Interviewer: The target is a RimJ/RimL family protein N-acetyltransferase from Paludibacterium: MIELRTQRLTLRQLIETDRDFFFQLNRLPAVMRHIDPARSDAVIERKFQQRMPSWTPEVEHWLALAVIERTSGRPIGLHGFKLASPPLGPAELGYMFLPDSQGQGFAQEATGAVLDFAFDICGLHKATATVTAGNHASEKLLQRMGFRLEGRLRAEYRMDGAWHDDLKYGLLATDRC

The starting minibinder is: SDEERNRREFILRFPFEKDGLPAVVTLVVQRKGNNLPARVTQSVEIGGRATDKTRDYVIDLAKVPSARAVIERLARRAQ

Folding the sequences together gives this model.
């Protein structure tokens, strides 16, 4: 059982009572517009169940953490990573935050803790993230965290009847100061 | 910032059974700035009751491939 704590946040592995919050995030267009805006309830349920088992670096599924504001006890997002070659990295990051919890530095605070866990506790060599081009909030977050743009995959992903570019970001453990 | 990193903790819980009771080893890992060793505080709870067995360790992150492997070994020995 894994828990990360920061100044304002608790990040903990998903529990069954997180189901409604997981569905809430996955149904919000403002959250999902750059990820997968057309997820069915069946897809959301499958993703929730896949993330419920205990996580170790040897597993194929996501380390999925509920992001909880400590003072209110309310969940505000999801964060975590999946390993490309378990038990080895790179760790591919993923995160989603409620719209009313954006612009307060929570994503940066959570990402810092997740990266510290990946690099310092798990001993991973690299973290990655894939961002749809035009998701400016995510682009800026990754740049502030020291990620480098490694590639742009043109017309890689189809959403809402249009093709979109994927931006590939990377961060080495040795890039962190 | 160093202040921001000093406020980060990593809590790993290892459930086990002791004398028919549910038990858990908890390791709280706090990193002390960049390039400084991590402090690890180990505690044990048996049957929902904290024991008085607290242990402190230091893990030099520069000298291990992964602190998790060391933490898992410590947790097994505490059981």
């Amino acid at each position: 059982m894994i828990e990360l704590r920061t100044q304002r946040l608790t990040l903990r592995q998903l529990i069954e009572t997180d189901r409604d919050f997981f569905f809430q995030l996955n149904r919000l267009p403002a959250v999902m517009r750059h990820i997968d805006p057309a997820r069915s309830d069946a897809v959301i349920e499958r993703k929730f169940q896949q993330r419920m088992p205990s996580w170790t670096p040897e597993v194929e599924h996501w380390l999925a953490l509920a992001v909880i504001e400590r003072t209110s006890g309310r969940p505000i997002g999801l964060h975590g990573f999946k390993l490309a070659s378990p038990p080895l990295g790179p760790a591919e990051l993923g995160y989603m935050f409620l719209p009313d919890s954006q612009g307060q530095g929570f994503a940066q605070e959570a990402t810092g803790a997740v990266l510290d866990f990946a690099f310092d506790i798990c001993g991973l060599h690299k973290a990655t993230a894939t961002v749809t081009a035009g998701n400016h909030a995510s682009e800026k977050l990754l740049q502030r965290m020291g990620f480098r743009l490694e590639g742009r995959l043109r017309a890689e992903y189809r959403m809402d009847g249009a093709w979109h570019d994927d931006l590939k970001y990377g961060l080495l453990a040795t890039d962190r100061c | 910032s160093d202040e921001e990193r000093n406020r980060r903790e990593f809590i790993l819980r290892f459930p086990f059974e002791k004398d028919g009771l549910p038990a858990v080893v908890t390791l709280v890992v706090q990193r002390k700035g960049n390039n400084l060793p991590a402090r690890v505080t180990q505690s044990v709870e048996i049957g929902g009751r904290a024991t008085d067995k607290t242990r402190d360790y230091v893990i030099d992150l520069a000298k291990v491939p992964s602190a998790r492997a060391v933490i898992e070994r410590l947790a097994r020995r505490a059981q």

Designer: Every structure here, and every verdict on whether binding rises, falls or holds, is computed rather than measured.

Interviewer: The first round makes the substitution E9Y, in the binder's first strand. What happens?

Designer: Computed binding goes down. Tyrosine keeps the backbone hydrogen bond that Glu9 makes with target Arg5, and adds packing and another hydrogen bond to that arginine. Elsewhere, a few contacts form, but binder Arg8 and Asn34 lose their hydrogen bonds to the backbone of target Gly112 and Cys177. Those losses may outweigh the gains. The starting design remains the incumbent, the best so far.

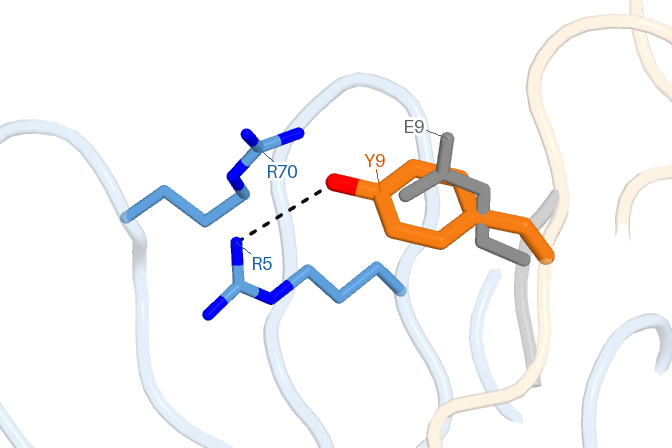
E9Y near target Arg5 and Arg70, with the old side chain gray, the new one orange and target residues blue. Here and below, any dashes link polar atoms that lie close in one sampled model; only those that persist from model to model count as bonds in the text.

Interviewer: What about F10H, one position along?

Designer: It underperforms in silico by a wide margin and is dropped. Binder Phe10 rests against target Leu4, Asp116, Phe117 and Ile121, a largely hydrophobic patch where a strand meets a helix. With histidine, the binder cannot be placed reliably on the target. A smaller, more polar ring probably suits that surface poorly.

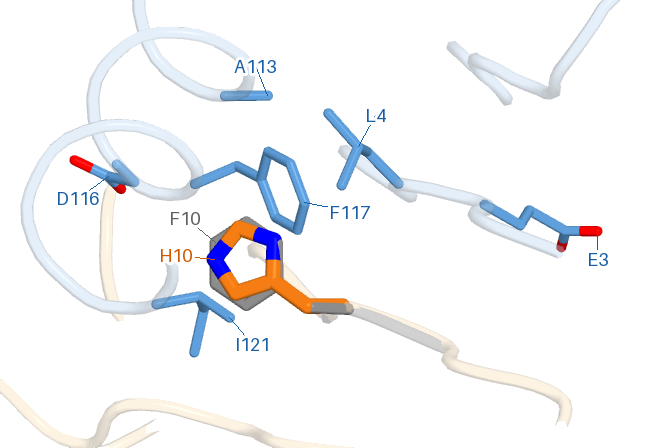
F10H with target Leu4, Asp116, Phe117 and Ile121.

Interviewer: Next come S1M, at the binder's N-terminus, and A67P, in its helix. How do they fare?

Designer: Computed binding goes up, and both enter the incumbent. Binder residue 1 makes no lasting target contact as serine or methionine. Proline, lacking an amide hydrogen, gives up Ala67's backbone hydrogen bond to target Ile121, but lies against both Asp120 and Ile121. Binder Leu12 and Ile71 gain contact with target Ile2 and Ile121, while binder Arg5 loses its salt bridges. Proline often suits the start of a helix, though this pair doesn't isolate its effect.

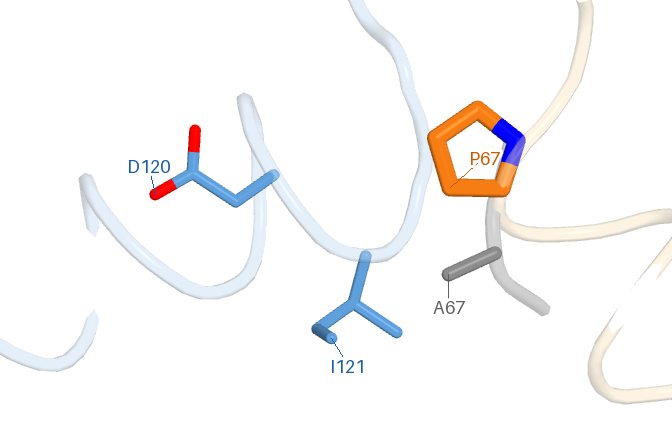
A67P beside target Asp120 and Ile121.

Interviewer: And F10H on this new incumbent?

Designer: Again computed binding falls sharply, so phenylalanine stays. Its contacts with target Leu4, Asp116, Phe117 and Ile121 give way to a complex too uncertain to interpret. The same result on both backgrounds suggests that Phe10 is an anchor.

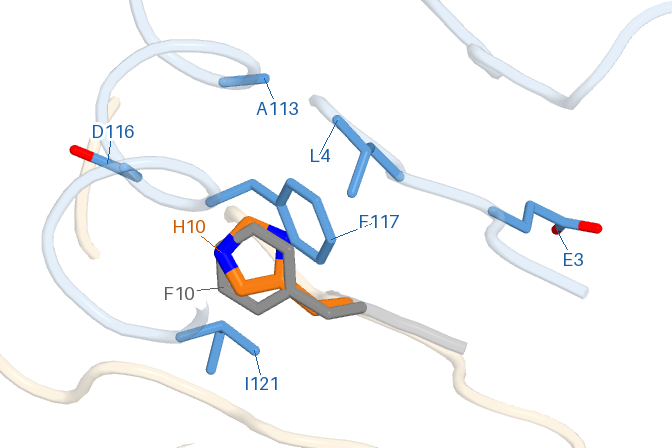
F10H among target Leu4, Asp116, Phe117 and Ile121.

Interviewer: What does E9P do together with I71L, in the binder's helix?

Designer: The pair badly underperforms in silico and is discarded. In the incumbent, binder Glu9 pairs through its backbone with target Arg5, and binder Ile71 touches target Ile121. Afterwards, no dependable binding arrangement emerges. Proline removes a backbone hydrogen donor and tends to distort strands, making it the likelier cause, but the leucine could contribute.

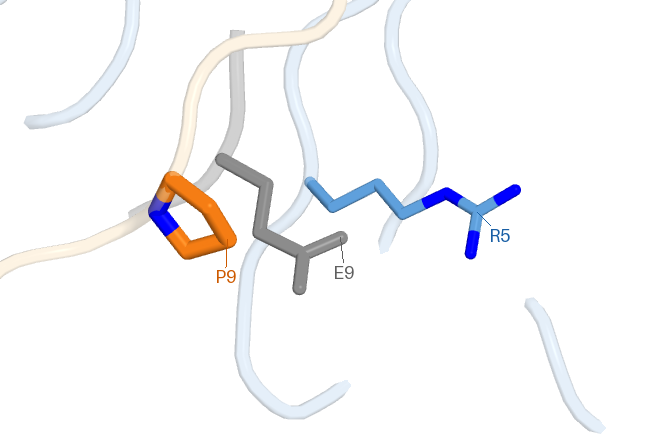
E9P next to target Arg5.

Interviewer: How about R13A, further along the first strand?

Designer: Computed binding holds about steady, and the incumbent stands. Alanine keeps both the backbone hydrogen bond and the packing that binder Arg13 has with target Met1. Strand pairing runs through the main chain, which may be why the long, charged side chain is dispensable.

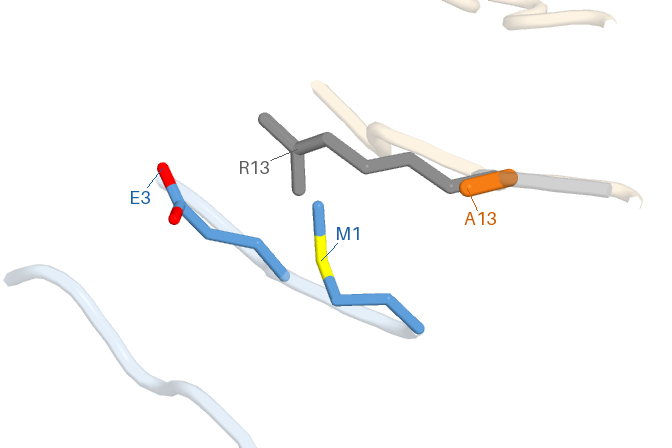
R13A with target Met1 and Glu3.

Interviewer: What follows from L61F, in a binder loop?

Designer: It performs much like the incumbent in silico and isn't kept. Leu61 only grazes target Asp120 and Ile121, whereas phenylalanine settles against Ile121. That added hydrophobic contact brings no clear predicted benefit, perhaps because it lies at the rim of the interface.

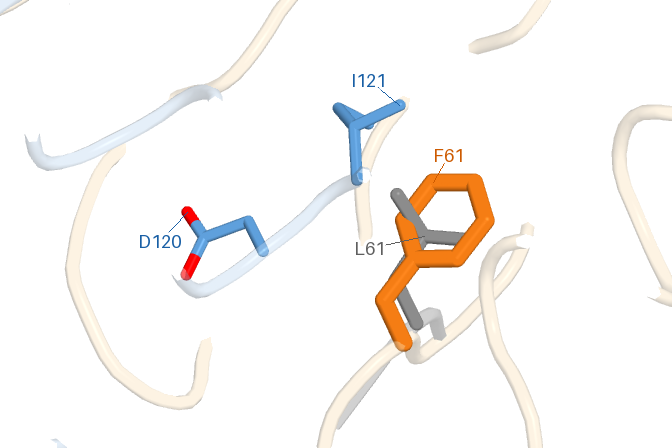
L61F near target Asp120 and Ile121.

Interviewer: And P67L, back in the binder's helix?

Designer: Computed binding goes down, so proline remains. Pro67 sits against target Asp120 and Ile121, but leucine, despite being larger, hardly reaches them. Neighbouring binder Arg68 also loses its backbone hydrogen bond to Ile121. I infer that a compact residue here helps the helix approach the target closely.

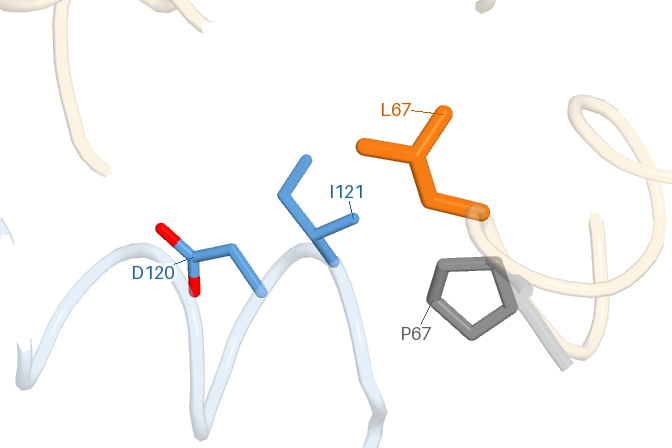
P67L beside target Asp120 and Ile121.

Interviewer: The next round changes that neighbour, with R68F. What is the result?

Designer: It outperforms the incumbent in silico and replaces it. Binder Arg68 touches target Pro57 and forms a salt bridge with Glu58. Phenylalanine sacrifices that bridge, keeps the backbone hydrogen bond to Ile121, and nestles among target Thr56, Pro57, Phe117, Ile121 and Cys122. Filling this mostly nonpolar pocket is plausibly worth more than an ion pair competing with water. Binder Arg5 also regains its salt bridges to target Asp116 and Asp120, although some packing elsewhere lapses.

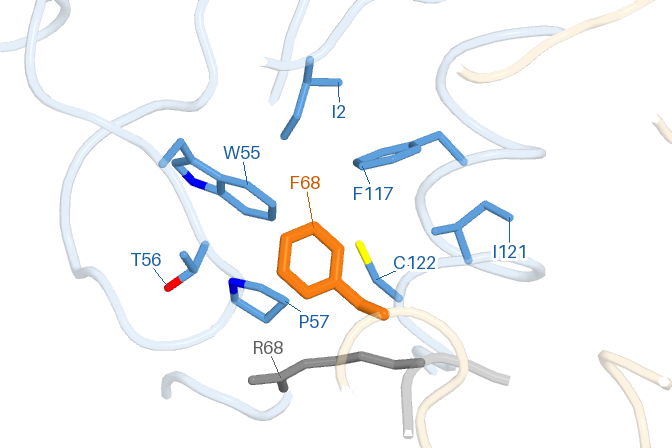
R68F with target Thr56, Pro57, Phe117, Ile121 and Cys122.

Interviewer: What about E9M and R13Q, both in the first strand?

Designer: Computed binding is essentially unchanged, and neither is adopted. Binder Met9 retains the backbone bond to target Arg5 and adds side-chain contact with it. Binder Gln13 retains the backbone bond to target Met1, shedding both a salt bridge with target Glu3 and a like-charge approach to target Arg5. Gains and losses may cancel while the strand pairing survives.

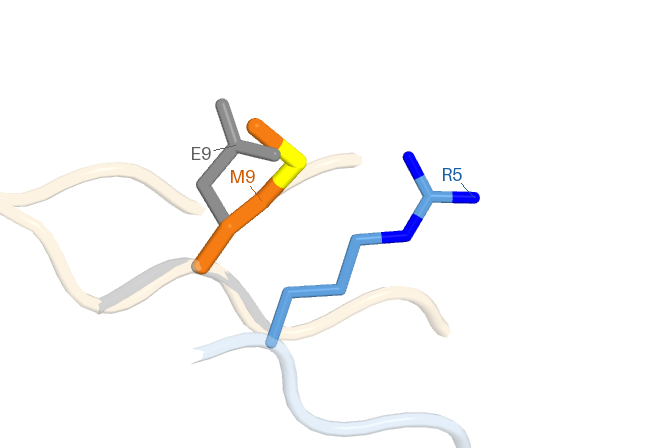
E9M alongside target Arg5.

Interviewer: How does the binder take R7L, in a loop, combined with F10Y?

Designer: This variant underperforms in silico and is set aside. Binder Arg7 only brushes target Arg5 and Gln7, and leucine finds no stable contact. Tyr10 still meets target Leu4, Phe117 and Ile121, but no longer Asp116. Binder Glu9 gains a salt bridge to target Arg5, while the binder's own Arg5 loses its bridges to Asp116 and Asp120. Tyrosine's hydroxyl may be unwelcome in this patch, which would fit the histidine result, but the substitutions aren't separated.

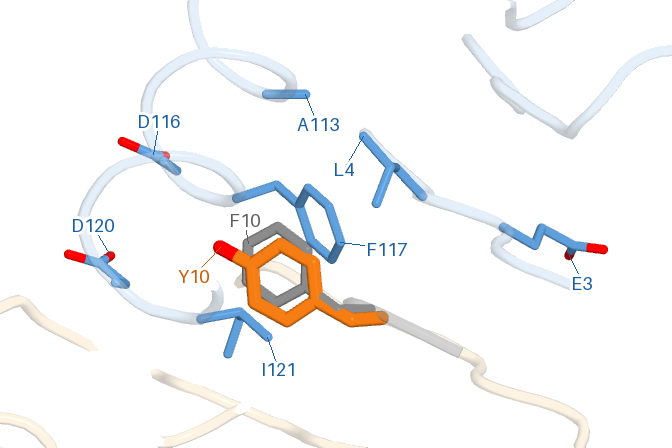
F10Y with target Leu4, Asp116, Phe117 and Ile121.

Interviewer: What happens with T54S, in another binder loop?

Designer: Computed binding stays level, and the incumbent keeps threonine. Neither residue contacts the target consistently, so removing a methyl group here presumably has little to disturb.

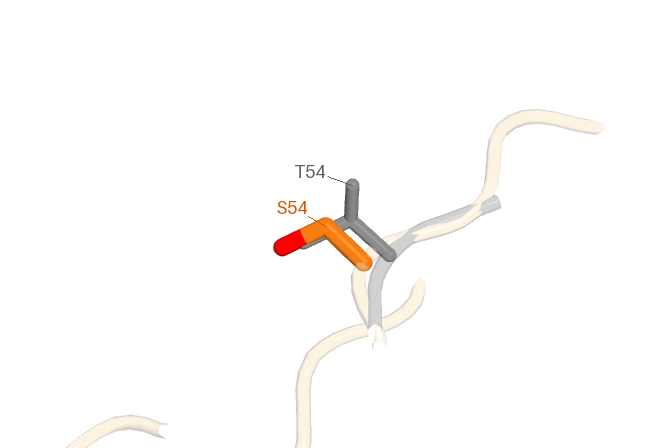
T54S, with no target residue close enough to be drawn.

Interviewer: And R31A, in the binder's second strand, together with P67D?

Designer: Computed binding drops steeply, and the pair is rejected. Binder Arg31 forms salt bridges with target Asp116 and Asp120, which alanine cannot replace. Asp67 trades proline's packing against target Ile121 for glancing contacts from Asp120 to Gly123. Binder Arg5 loses its bridges to those aspartates too. Removing a positive charge and adding a negative one near an acidic surface probably hurts, though I can't apportion the damage.

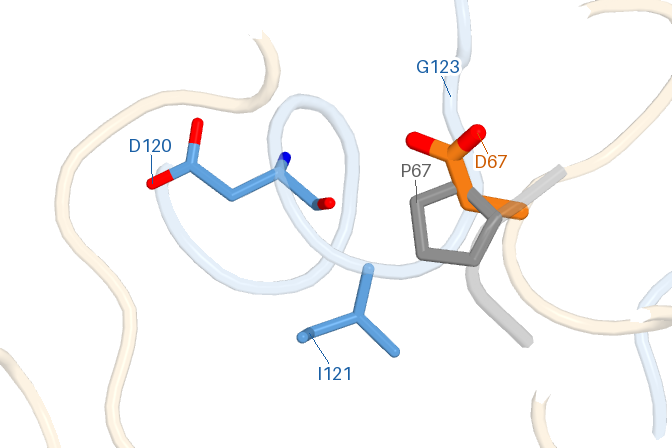
P67D near target Asp120, Ile121 and Gly123.

Interviewer: What does F68V do in the binder's helix?

Designer: It underperforms in silico, leaving Phe68 in place. Valine preserves the backbone hydrogen bond to target Ile121 and still touches Pro57, Ile121 and Cys122, but falls short of Thr56 and Phe117. Considering arginine as well, the pocket seems to favor a side chain that is both large and hydrophobic.

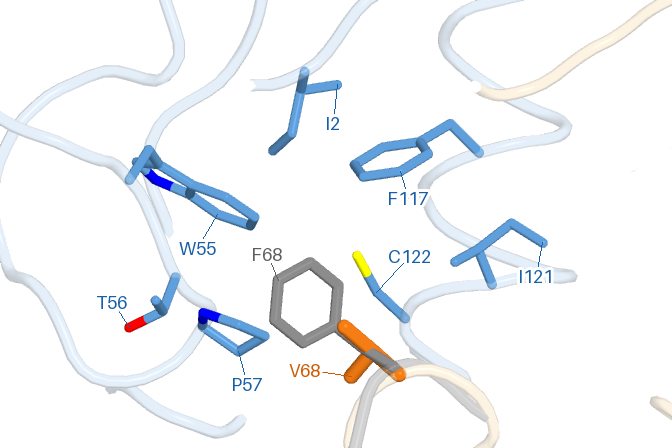
F68V with target Thr56, Pro57, Phe117, Ile121 and Cys122.

Interviewer: How about E4D, near the binder's N-terminus, with R31L?

Designer: Together they roughly match the incumbent in silico and aren't carried forward. Binder Glu4 lies against the like-charged target Glu109, a contact the shorter aspartate avoids. Leu31 replaces arginine's salt bridges with packing against target Asp116 and Asp120, and binder Val29 now reaches target Ile121, while binder Arg8 and Leu61 lose some packing. Less repulsion and the new contacts may offset the lost bridges. Either way, Arg31 is replaceable in this combination.

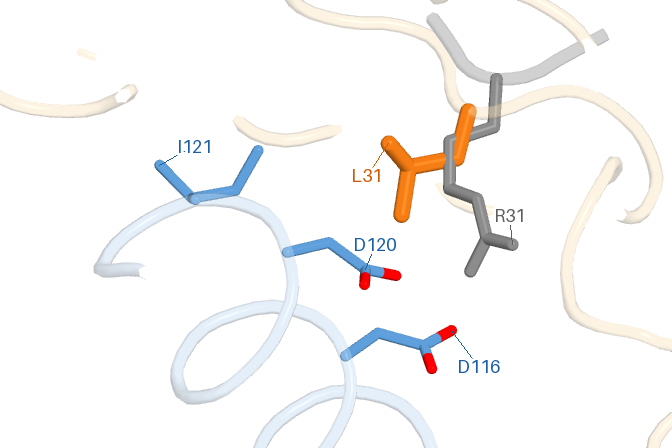
R31L beside target Asp116, Asp120 and Ile121.

Interviewer: What comes of R7N, in the loop before the first strand?

Designer: Computed binding goes up, making this the incumbent. Binder Arg7 skims target Arg5 and Gln7, while asparagine has no persistent contact, so local contacts don't explain the gain. Elsewhere, binder Glu9 gains packing and a salt bridge with target Arg5, binder Glu4 leaves target Glu109, and binder Arg8 loses contact with target Gly112. Similar shifts at Glu9 and Glu4 accompany the underperforming R7L and F10Y pair, so they guarantee nothing. Asparagine may simply suit the loop's shape.

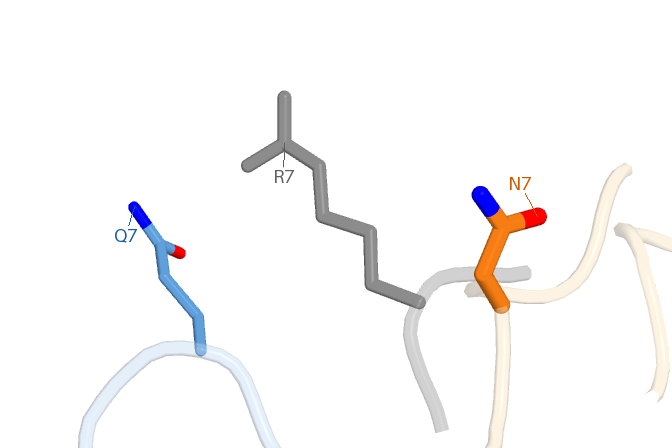
R7N near target Gln7.

Interviewer: And A62D, in the loop before the binder's helix?

Designer: This one underperforms in silico, so alanine is retained. Neither side chain holds a contact with the target, yet binder Arg31 loses its salt bridge to target Asp116, and binder Glu9 its packing against target Arg5. The effect looks indirect, perhaps through an altered loop or extra negative charge facing an acidic region.

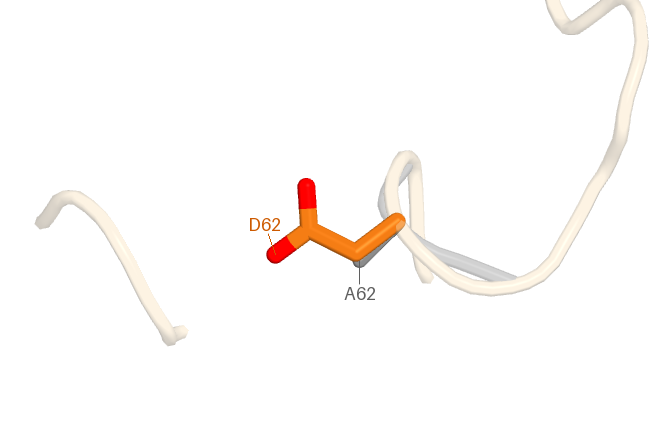
A62D, with no target residue near enough to appear.

Interviewer: Which design is best overall?

Designer: The one carrying S1M, R7N, A67P and R68F. It far outperforms the starting design in silico, and its interface is predicted with confidence. Its sequence is: MDEERNNREFILRFPFEKDGLPAVVTLVVQRKGNNLPARVTQSVEIGGRATDKTRDYVIDLAKVPSPFAVIERLARRAQ

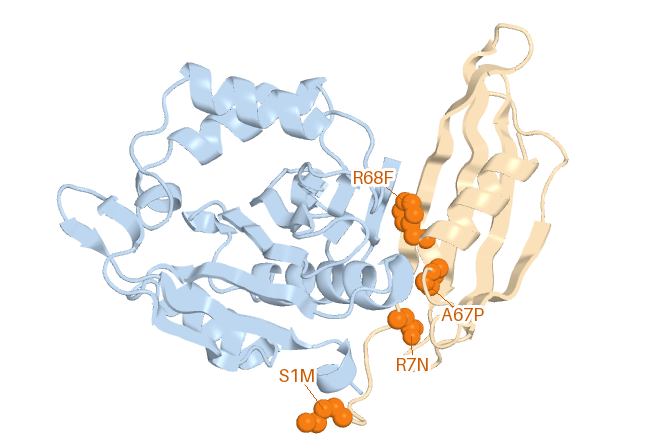
The whole final complex, with the target pale blue, the binder pale orange and side chains that differ from the start as orange spheres.

Interviewer: So what does this target want from a binder?

Designer: The predictions favor a strand that pairs with the target's N-terminal strand, joining binder positions 9, 11 and 13 to target Arg5, Glu3 and Met1. Position 13 tolerates alanine, whereas at position 9 tyrosine is unfavorable and proline is suspect.

They also favor phenylalanines on either side of target Phe117 and Ile121. Binder Phe10 covers the patch extending to target Leu4, and Phe68 fills the pocket by target Thr56, Pro57 and Cys122. Compact Pro67 fits beside target Ile121, and Asn7 is preferred to arginine in the loop. Binder Arg5, Arg8 and Arg31 complement the acidic patch of target Asp116 and Asp120, though leucine can stand in at 31 alongside E4D.

The predictions argue against a more polar ring at 10, a small or charged side chain at 68 and leucine at 67. They also suggest keeping aspartate out of position 62, and probably 67, near the target's acidic patch.